Designing a minibinder for 1,4-dihydroxy-2-naphthoyl-CoA hydrolase

The starting design is an 88-residue minibinder that sits across a set of strands in its target, 1,4-dihydroxy-2-naphthoyl-CoA hydrolase from Planctomycetaceae. All structures and binding effects described here come from computation, and none has been measured.

Target sequence: MSDKISTYVHRRQVQFSETDMAGIVHFAQFYRYMEEAEHAFLRSVGLSVMMHNADGSILGWPRVRCQCGFKAPAFFEDQLDIEVRVQRIGVKSLTLDFIVTRDDGPEANGGRPTLIAEGSMKTVACTFTPDRKMTSVPVPEAFLSRVEEAGE

Starting design: SIFEEYGFTPIEDEGYDEAYEKESEEQDALAIILAYKNEDGDWIYASDILYKNEDGEYAPLFPPSMFVNLAGFTAEMVLDLVLAGLND

This is the structural model for those sequences.
């Protein structure tokens, strides 16, 4: 049985500052929700999107692709679940998929969550030296030992 | 350009000063790099990676899509980053 995880659910409530005058979440906020969920996923296994190496360099994960498809509006005070799934672990890259749903309570939608948005992000493992040089690197063992692809 | 030296092909894009693409047949993927020169004369880059859809055409997974902003990255960093992503 693997100790590695492949999914994580980040729960958050929509704040007023994230909405327009009609109480609808602006589309750009979903990219922030995905990043928030990514950070929470990594924290859940003792990792971070920014990690300091012993030689003074920093491991980071610049993005090369980030997409979000919008399915339904989300409103002020909605309870959102953002599911993060490890879609692919490449030699130097990590692809995460995101599914954003709203909990409407047991009396709505037959008790089923409403699909709000879907997203995908591809990031590349990179080291940054103190003199600001960046080089792409293989996914570190610290990640490979703790996360795995979710499968189909 | 450095992108052409590494196999990118220049393409036309009405919204940018320069644009480049490179295909990975192995991954069925197409990388796109967009570039424009800002008011201070600095190059600003953006990227995307597209995959083949059911019709065999390169398209985003979730239209409409947006390019990743790589402002502050040098051309060499953009090249390294995008090639790593394209080849995975």
């Amino acid at each position: 049985m693997s100790d590695k995880i492949s999914t994580y659910v980040h729960r958050r409530q929509v704040q007023f500052s994230e909405t327009d005058m009609a109480g609808i979440v602006h589309f750009a906020q979903f990219y922030r929700y995905m990043e928030e969920a990514e950070h929470a996923f990594l924290r859940s296994v003792g990792l971070s999107v920014m990690m300091h190496n012993a030689d003074g360099s920093i491991l980071g994960w610049p993005r090369v692709r980030c997409q979000c498809g919008f399915k339904a509006p989300a409103f002020f005070e909605d309870q959102l679940d953002i599911e993060v799934r490890v879609q692919r672990i490449g030699v130097k890259s990590l692809t995460l998929d995101f599914i954003v749903t709203r909990d409407d309570g047991p009396e709505a939608n037959g008790g089923r969550p409403t699909l709000i948005a879907e997203g995908s992000m591809k990031t590349v493992a990179c080291t940054f030296t103190p003199d600001r040089k960046m080089t792409s690197v293989p996914v570190p063992e610290a990640f490979l030992s703790r996360v795995e692809e979710a499968g189909e | 350009s450095i992108f052409e030296e590494y196999g990118f092909t220049p393409i036309e894009d009405e919204g940018y000063d320069e644009a480049y693409e490179k295909e990975s047949e192995e991954q069925d993927a197409l990388a796109i790099i967009l570039a424009y020169k800002n008011e201070d004369g600095d190059w600003i880059y953006a990227s995307d990676i597209l995959y083949k859809n059911e019709d065999g055409e390169y398209a985003p997974l979730f239209p409409p899509s947006m390019f990743v902003n790589l402002a502050g990255f040098t051309a060499e960093m953009v090249l390294d980053l995008v090639l790593a992503g394209l080849n995975d």

The binder's third strand and the loop after it lie along target residues V64 to G69. Its second helix covers the target's P62, V64, V124 and M134, and its last residue, D88, nestles against target residues R88 and G90 to S93. Each mutant is compared with the parent sequence, the best design so far, and replaces it only by ranking better. Mutated positions always belong to the binder.

1. What happens with L to Y at position 61, M to L at 66, A to G at 84 and D to Q at 88, all at once? The mutant ranks far worse and is dropped. No reliable binding arrangement emerges, so its contacts cannot be read. Glycine may loosen the helix, and glutamine may not reproduce D88's hydrogen bonds with target residues V91 to S93, but no single mutation can be blamed.

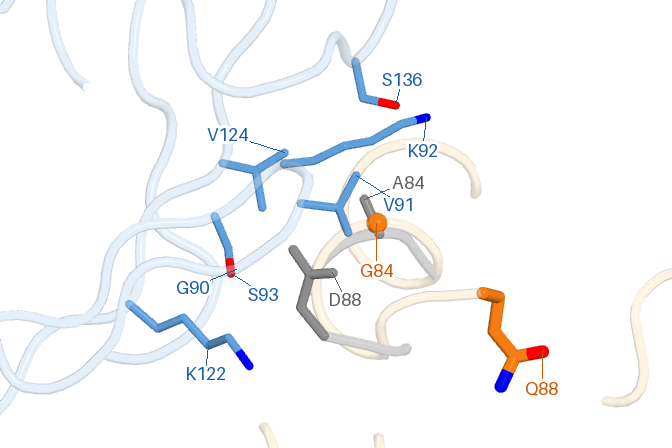
D to Q at 88 and A to G at 84, laid onto the parent's pose near target G90 to S93 and V124, with old side chains gray, new ones orange and target residues blue. The close-ups each come from a single predicted structure, whose polar contacts are dashed; a bond that most other predictions lack is treated as absent in the text.

2. Does I to L at position 49, in the third strand, make a difference? Predicted binding is about the same, so isoleucine stays. Leucine still rests on the target's V64 and also reaches R65. The side chains are equal in size and similarly hydrophobic, and the added contact brings no evident benefit.

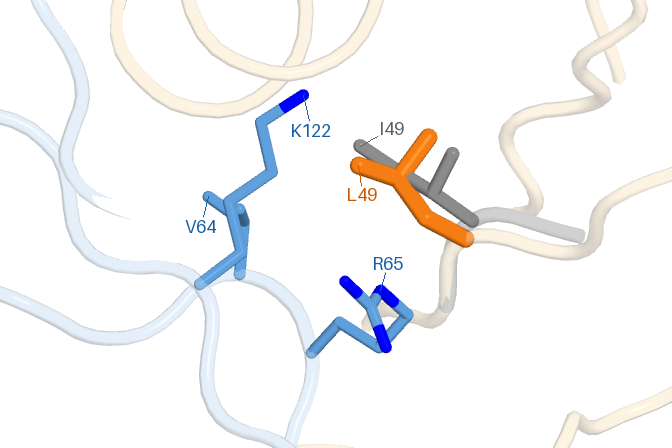
I to L at position 49, with target V64, R65 and K122.

3. What about D to L at the neighboring position 48? This mutation is expected to hurt and is not kept. Either side chain only grazes the target, but contacts shift around it. The binder's P63 and S65 make new ones, while its S47 and L61 lose hydrogen bonds to the target's V64 and Q67. The cost is probably indirect, through how the strand and loop sit.

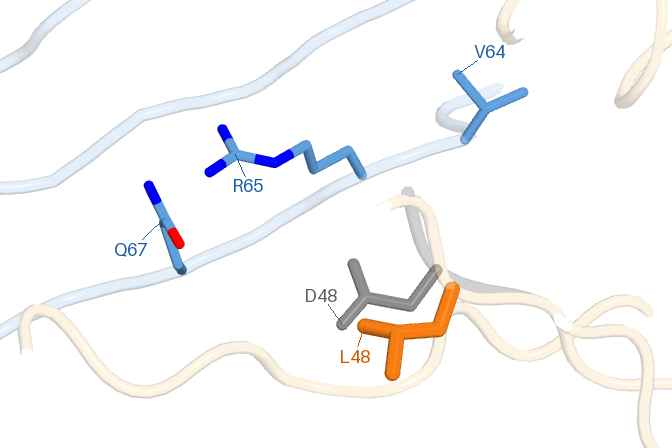
D to L at position 48, with target V64, R65 and Q67.

4. How does M to N at position 66, in the loop, fare? The modelled interaction gets stronger, and N66 enters the parent sequence. Methionine lay against the target's Y31, whereas asparagine hydrogen-bonds to the backbone of the target's C66. A short amide suits an exposed strand backbone and plausibly helps fix the loop in place.

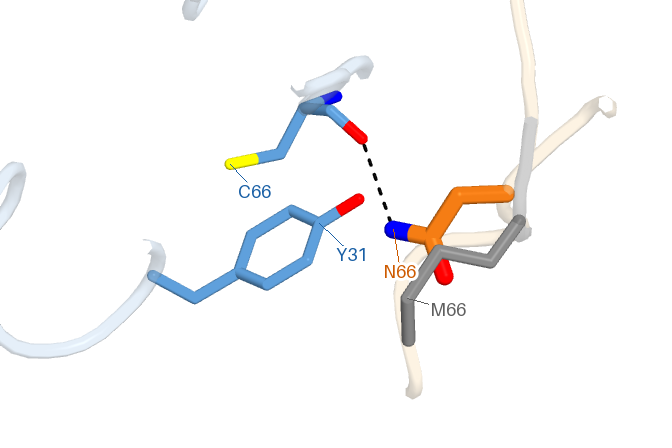
M to N at position 66, with target Y31 and C66.

5. What follows from combining I to Y at position 49, N to L at 66, M to E at 77 and D to R at 88? The mutant is predicted to bind far worse and is discarded. It has no dependable pose. Leucine cannot make asparagine's side-chain hydrogen bond, glutamate puts a charge where methionine met the target's K133 and M134, and arginine brings positive charge toward the target's R88 and K92. Any of these, or the bulkier tyrosine, could contribute.

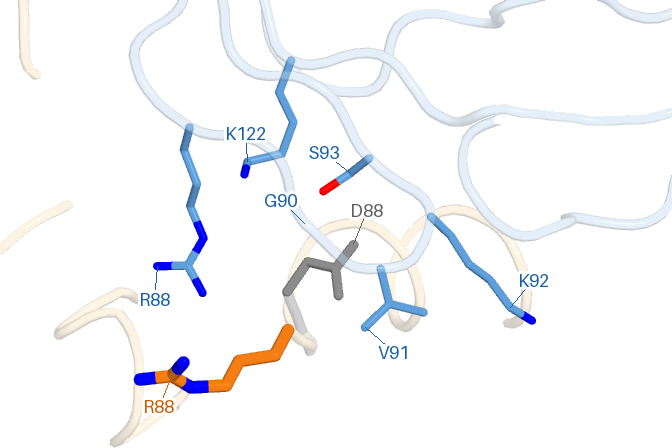
D to R at position 88, with target R88, G90 to S93 and K122.

6. With N66 present, what does I to L at position 49 do? Here it ranks worse, and isoleucine remains. Leucine keeps the contact with the target's V64 and the backbone hydrogen bond to R65, and adds packing on R65. However, the binder's S47 and N66 lose their hydrogen bonds to the target backbone, and its V68 leaves the target's C66. The different branching may nudge these neighbors out of position.

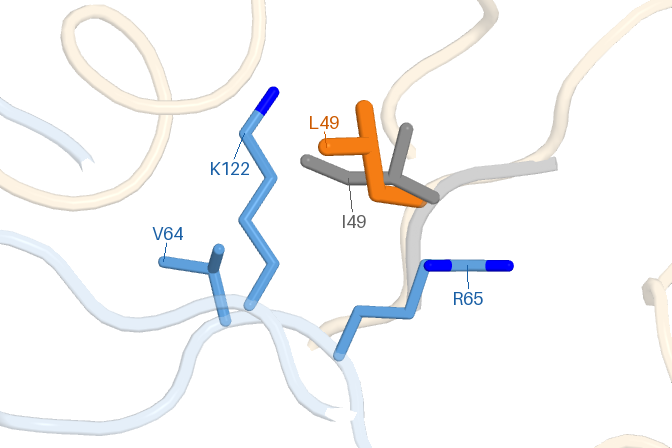
I to L at position 49, beside target V64, R65 and K122.

7. What is the effect of D to N at position 80, in the second helix? It is predicted to impair binding, so aspartate stays. Both residues hydrogen-bond to the target's S136, including its backbone, though asparagine no longer packs against it. A charged carboxylate may be the better acceptor here, a difference the contacts alone cannot establish.

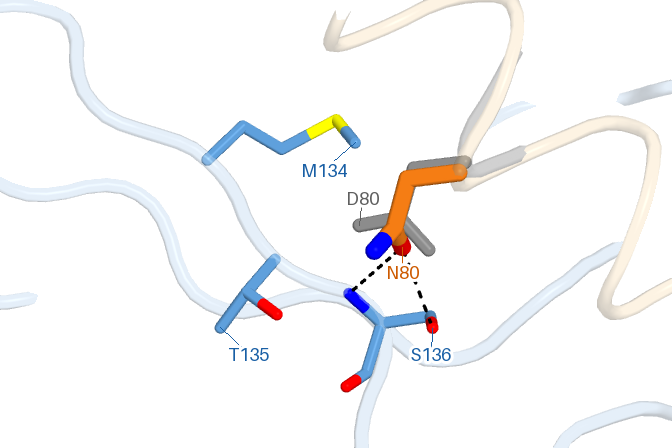
D to N at position 80, with target M134, T135 and S136.

8. Where does L to T at position 61, in the loop, lead? The modelled interaction gets weaker, and leucine is retained. Threonine preserves the backbone hydrogen bond to the target's Q67 and adds a hydrogen bond to R65. Meanwhile the binder's F62 shifts from the target's G69 toward S120, and N66 loses its bond to the target's C66. The new polar contact apparently does not repay the disturbance to the loop.

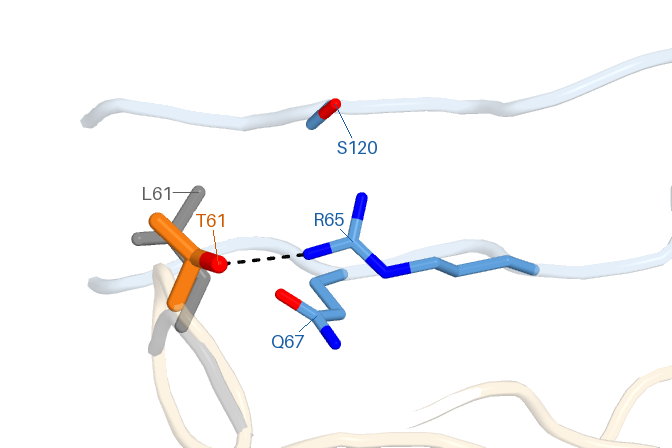
L to T at position 61, with target R65, Q67 and S120.

9. And N to T at position 66? The mutant is predicted to bind worse, leaving N66 in place. Threonine hydrogen-bonds to the target's Y31 instead of the C66 backbone, and the binder's I49 loses its backbone bond to the target's R65. Since methionine also met Y31, reaching the target backbone seems to be what distinguishes asparagine.

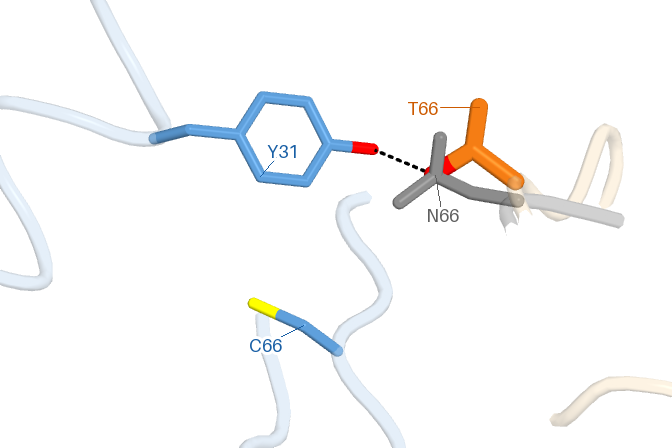
N to T at position 66, with target Y31 and C66.

10. How do I to W at position 49, L to H at 61, F to S at 62 and N to L at 66 act together? They are expected to hurt badly, and none is kept. The complex cannot be modelled with confidence. Serine removes the ring that covered target residues Q67 to G69, E118 and G119, and leucine removes the amide at 66, but their effects cannot be separated from the others.

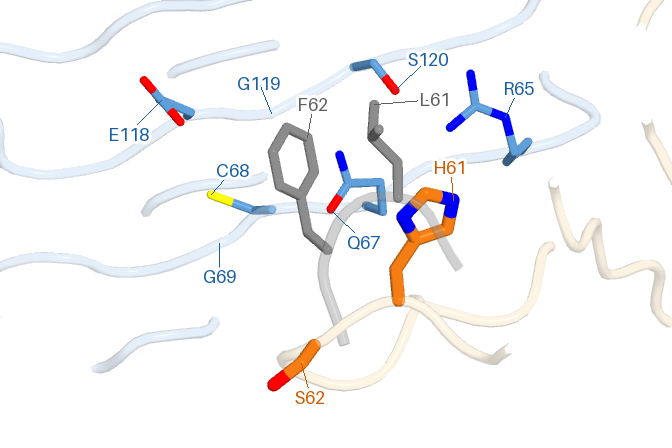
F to S at 62 and L to H at 61, with target R65, Q67 to G69 and E118 to S120.

11. What comes of S to V at position 47, in the third strand? It is predicted to improve binding, and V47 joins N66 in the parent sequence. Serine hydrogen-bonded to the backbone of the target's V64, while valine packs against that residue. Valine favors strands and offers a nonpolar surface to a nonpolar neighbor, which probably outweighs the lost bond.

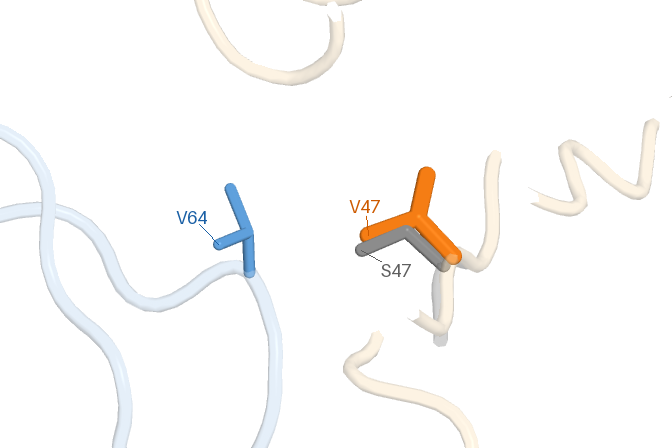
S to V at position 47, with target V64.

12. How does the design respond to Y to D at position 51, further along that strand? It ranks worse, so tyrosine stays. Tyrosine lay against the target's R65 and hydrogen-bonded to K122, and aspartate trades both for a salt bridge with R65. The binder's D48 gains a hydrogen bond to the target's Q67, but F62 loses one. Charge pairing seems a poor substitute for a ring long enough to serve both basic residues.

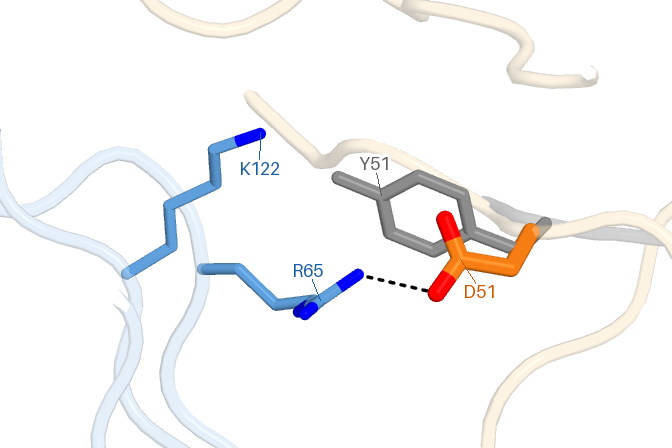
Y to D at position 51, with target R65 and K122.

13. With V47 also present, how does I to L at position 49 turn out? The modelled interaction is essentially unchanged, and the mutation is not adopted. Leucine again touches the target's V64 and R65, but its backbone hydrogen bond to R65 is absent, and the binder's V68 slips off V64. In these three backgrounds, leucine's extra packing gives no predicted advantage.

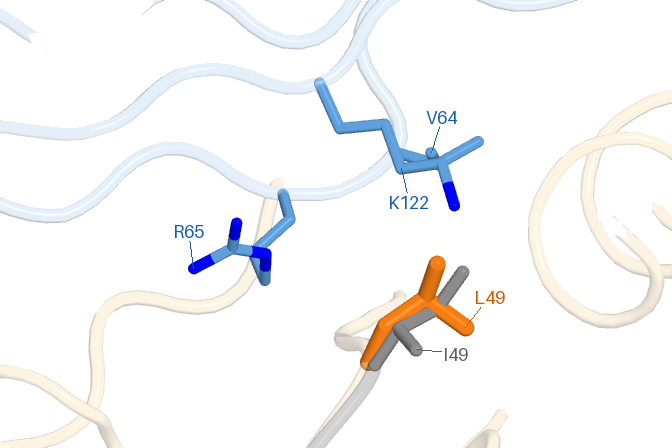
I to L at position 49, near target V64, R65 and K122.

14. What results from F to Y at position 62, S to E at 65, N to E at 69 and G to A at 85? The mutant is predicted to bind better, and all four mutations enter the parent sequence. Tyrosine covers the same target patch as phenylalanine, without the backbone hydrogen bond to Q67. Alanine keeps the backbone bond to the target's K122, adds packing on V64 and may steady the helix, although the binder's I49 and A84 each lose some packing. Positions 65 and 69 make no lasting target contact before or after. The credit belongs to the set.

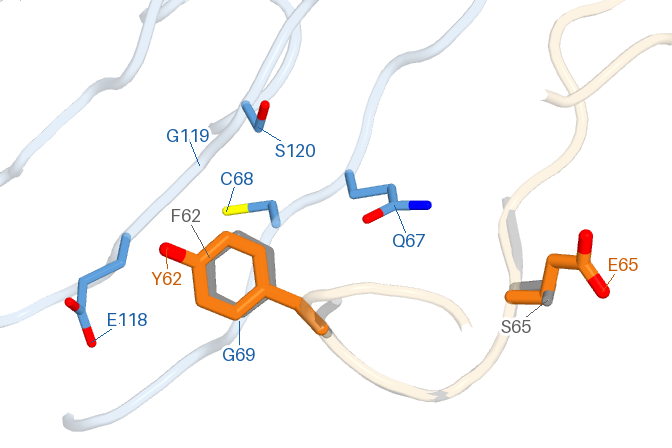
F to Y at 62 and S to E at 65, with target Q67 to G69 and E118 to S120.

15. What does L to K at position 81, in the second helix, do? The modelled interaction gets much weaker, and the mutant is set aside. Leucine sat against the target's P62, V64 and V124. Lysine keeps P62 but leaves the valines for C126 and M134, and contacts rearrange elsewhere. A charged group is probably costly in this hydrophobic patch.

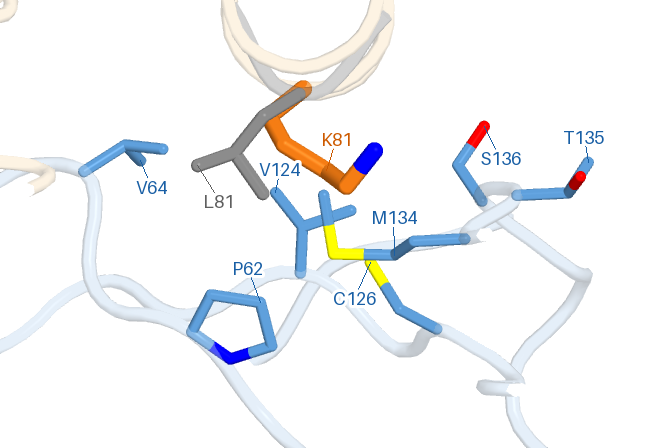
L to K at position 81, with target P62, V64, V124, C126 and M134.

16. How much does F to V at position 73, in the loop before that helix, matter? The mutant ranks about level with the parent sequence, which keeps phenylalanine. The ring touched the target's P62 and M134, whereas valine makes no sustained contact. The binder's M77 picks up the target's K133 as D80 leaves M134. The ring's contacts appear dispensable, though the structure does not make clear why.

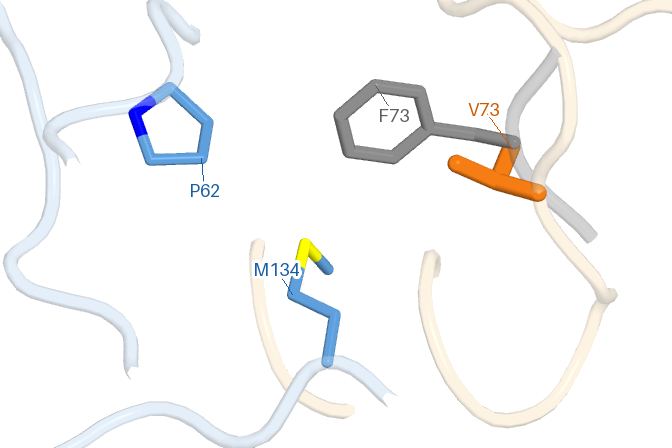
F to V at position 73, with target P62 and M134.

17. What about L to R at position 81? It is predicted to impair binding severely, so leucine stays. Arginine retains the target's P62, V64 and V124 and adds M134, while the binder's F73 and D80 lose packing. Lysine and arginine make different contacts yet both fare badly, which suggests that a long, charged side chain is the problem.

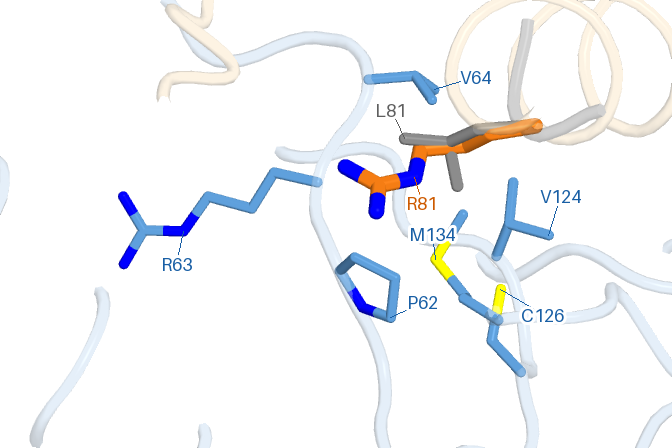
L to R at position 81, with target P62 to V64, V124, C126 and M134.

18. What happens with Y to H at position 51, L to Y at 61, Y to R at 62 and D to Q at 88? The mutant ranks far worse and is not carried forward. Histidine only brushes the target's K122, positions 61 and 62 lose steady contact, and glutamine skims the loop where aspartate made hydrogen bonds. The binder's N66 and A85 also lose their hydrogen bonds. A new salt bridge from its D48 to the target's R65 evidently cannot offset such broad losses, which cannot be assigned to one mutation.

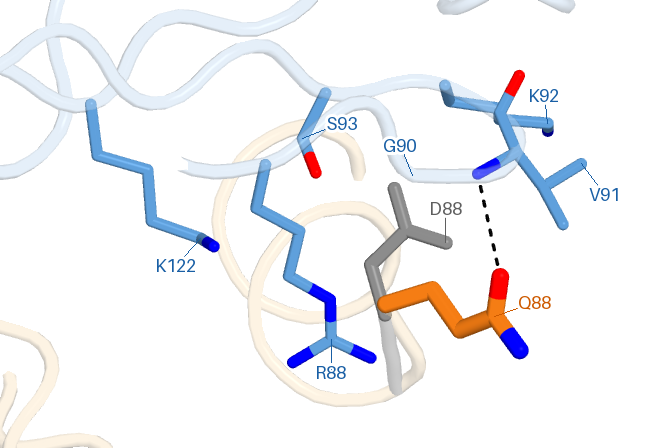
D to Q at position 88, with target R88, G90 to S93 and K122.

The best design overall is mutant 14, which carries V47, Y62, E65, N66, E69 and A85. It ranks far better than the starting design, and its interface is predicted with confidence.

Final design: SIFEEYGFTPIEDEGYDEAYEKESEEQDALAIILAYKNEDGDWIYAVDILYKNEDGEYAPLYPPENFVELAGFTAEMVLDLVLAALND

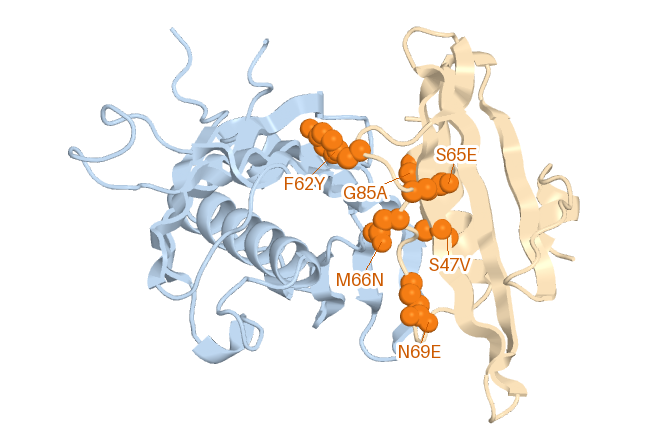
The final complex, with the target pale blue, the binder pale orange and side chains that differ from the start as orange spheres.

What does this target want from a binder? The predictions favor nonpolar side chains around the target's V64, with leucine at binder position 81 and valine at 47. They favor asparagine at 66 to reach the target's C66 backbone, tyrosine at 51 to span its R65 and K122, and aspartate at 80 beside its S136. The binder's I49 and L61 supply backbone hydrogen bonds along the target strand, and neither gains from the replacements tried.

An aromatic ring at 62, alanine at 85 and aspartate at 88 also carry the modelled interface, though these positions change only in combinations, so their separate worth is uncertain. Position 73 tolerates a smaller residue. The predictions argue against lysine or arginine at 81 and leucine at 48, and against gaining a polar contact at the expense of the hydrogen bonds that align the binder's strand and loop with the target.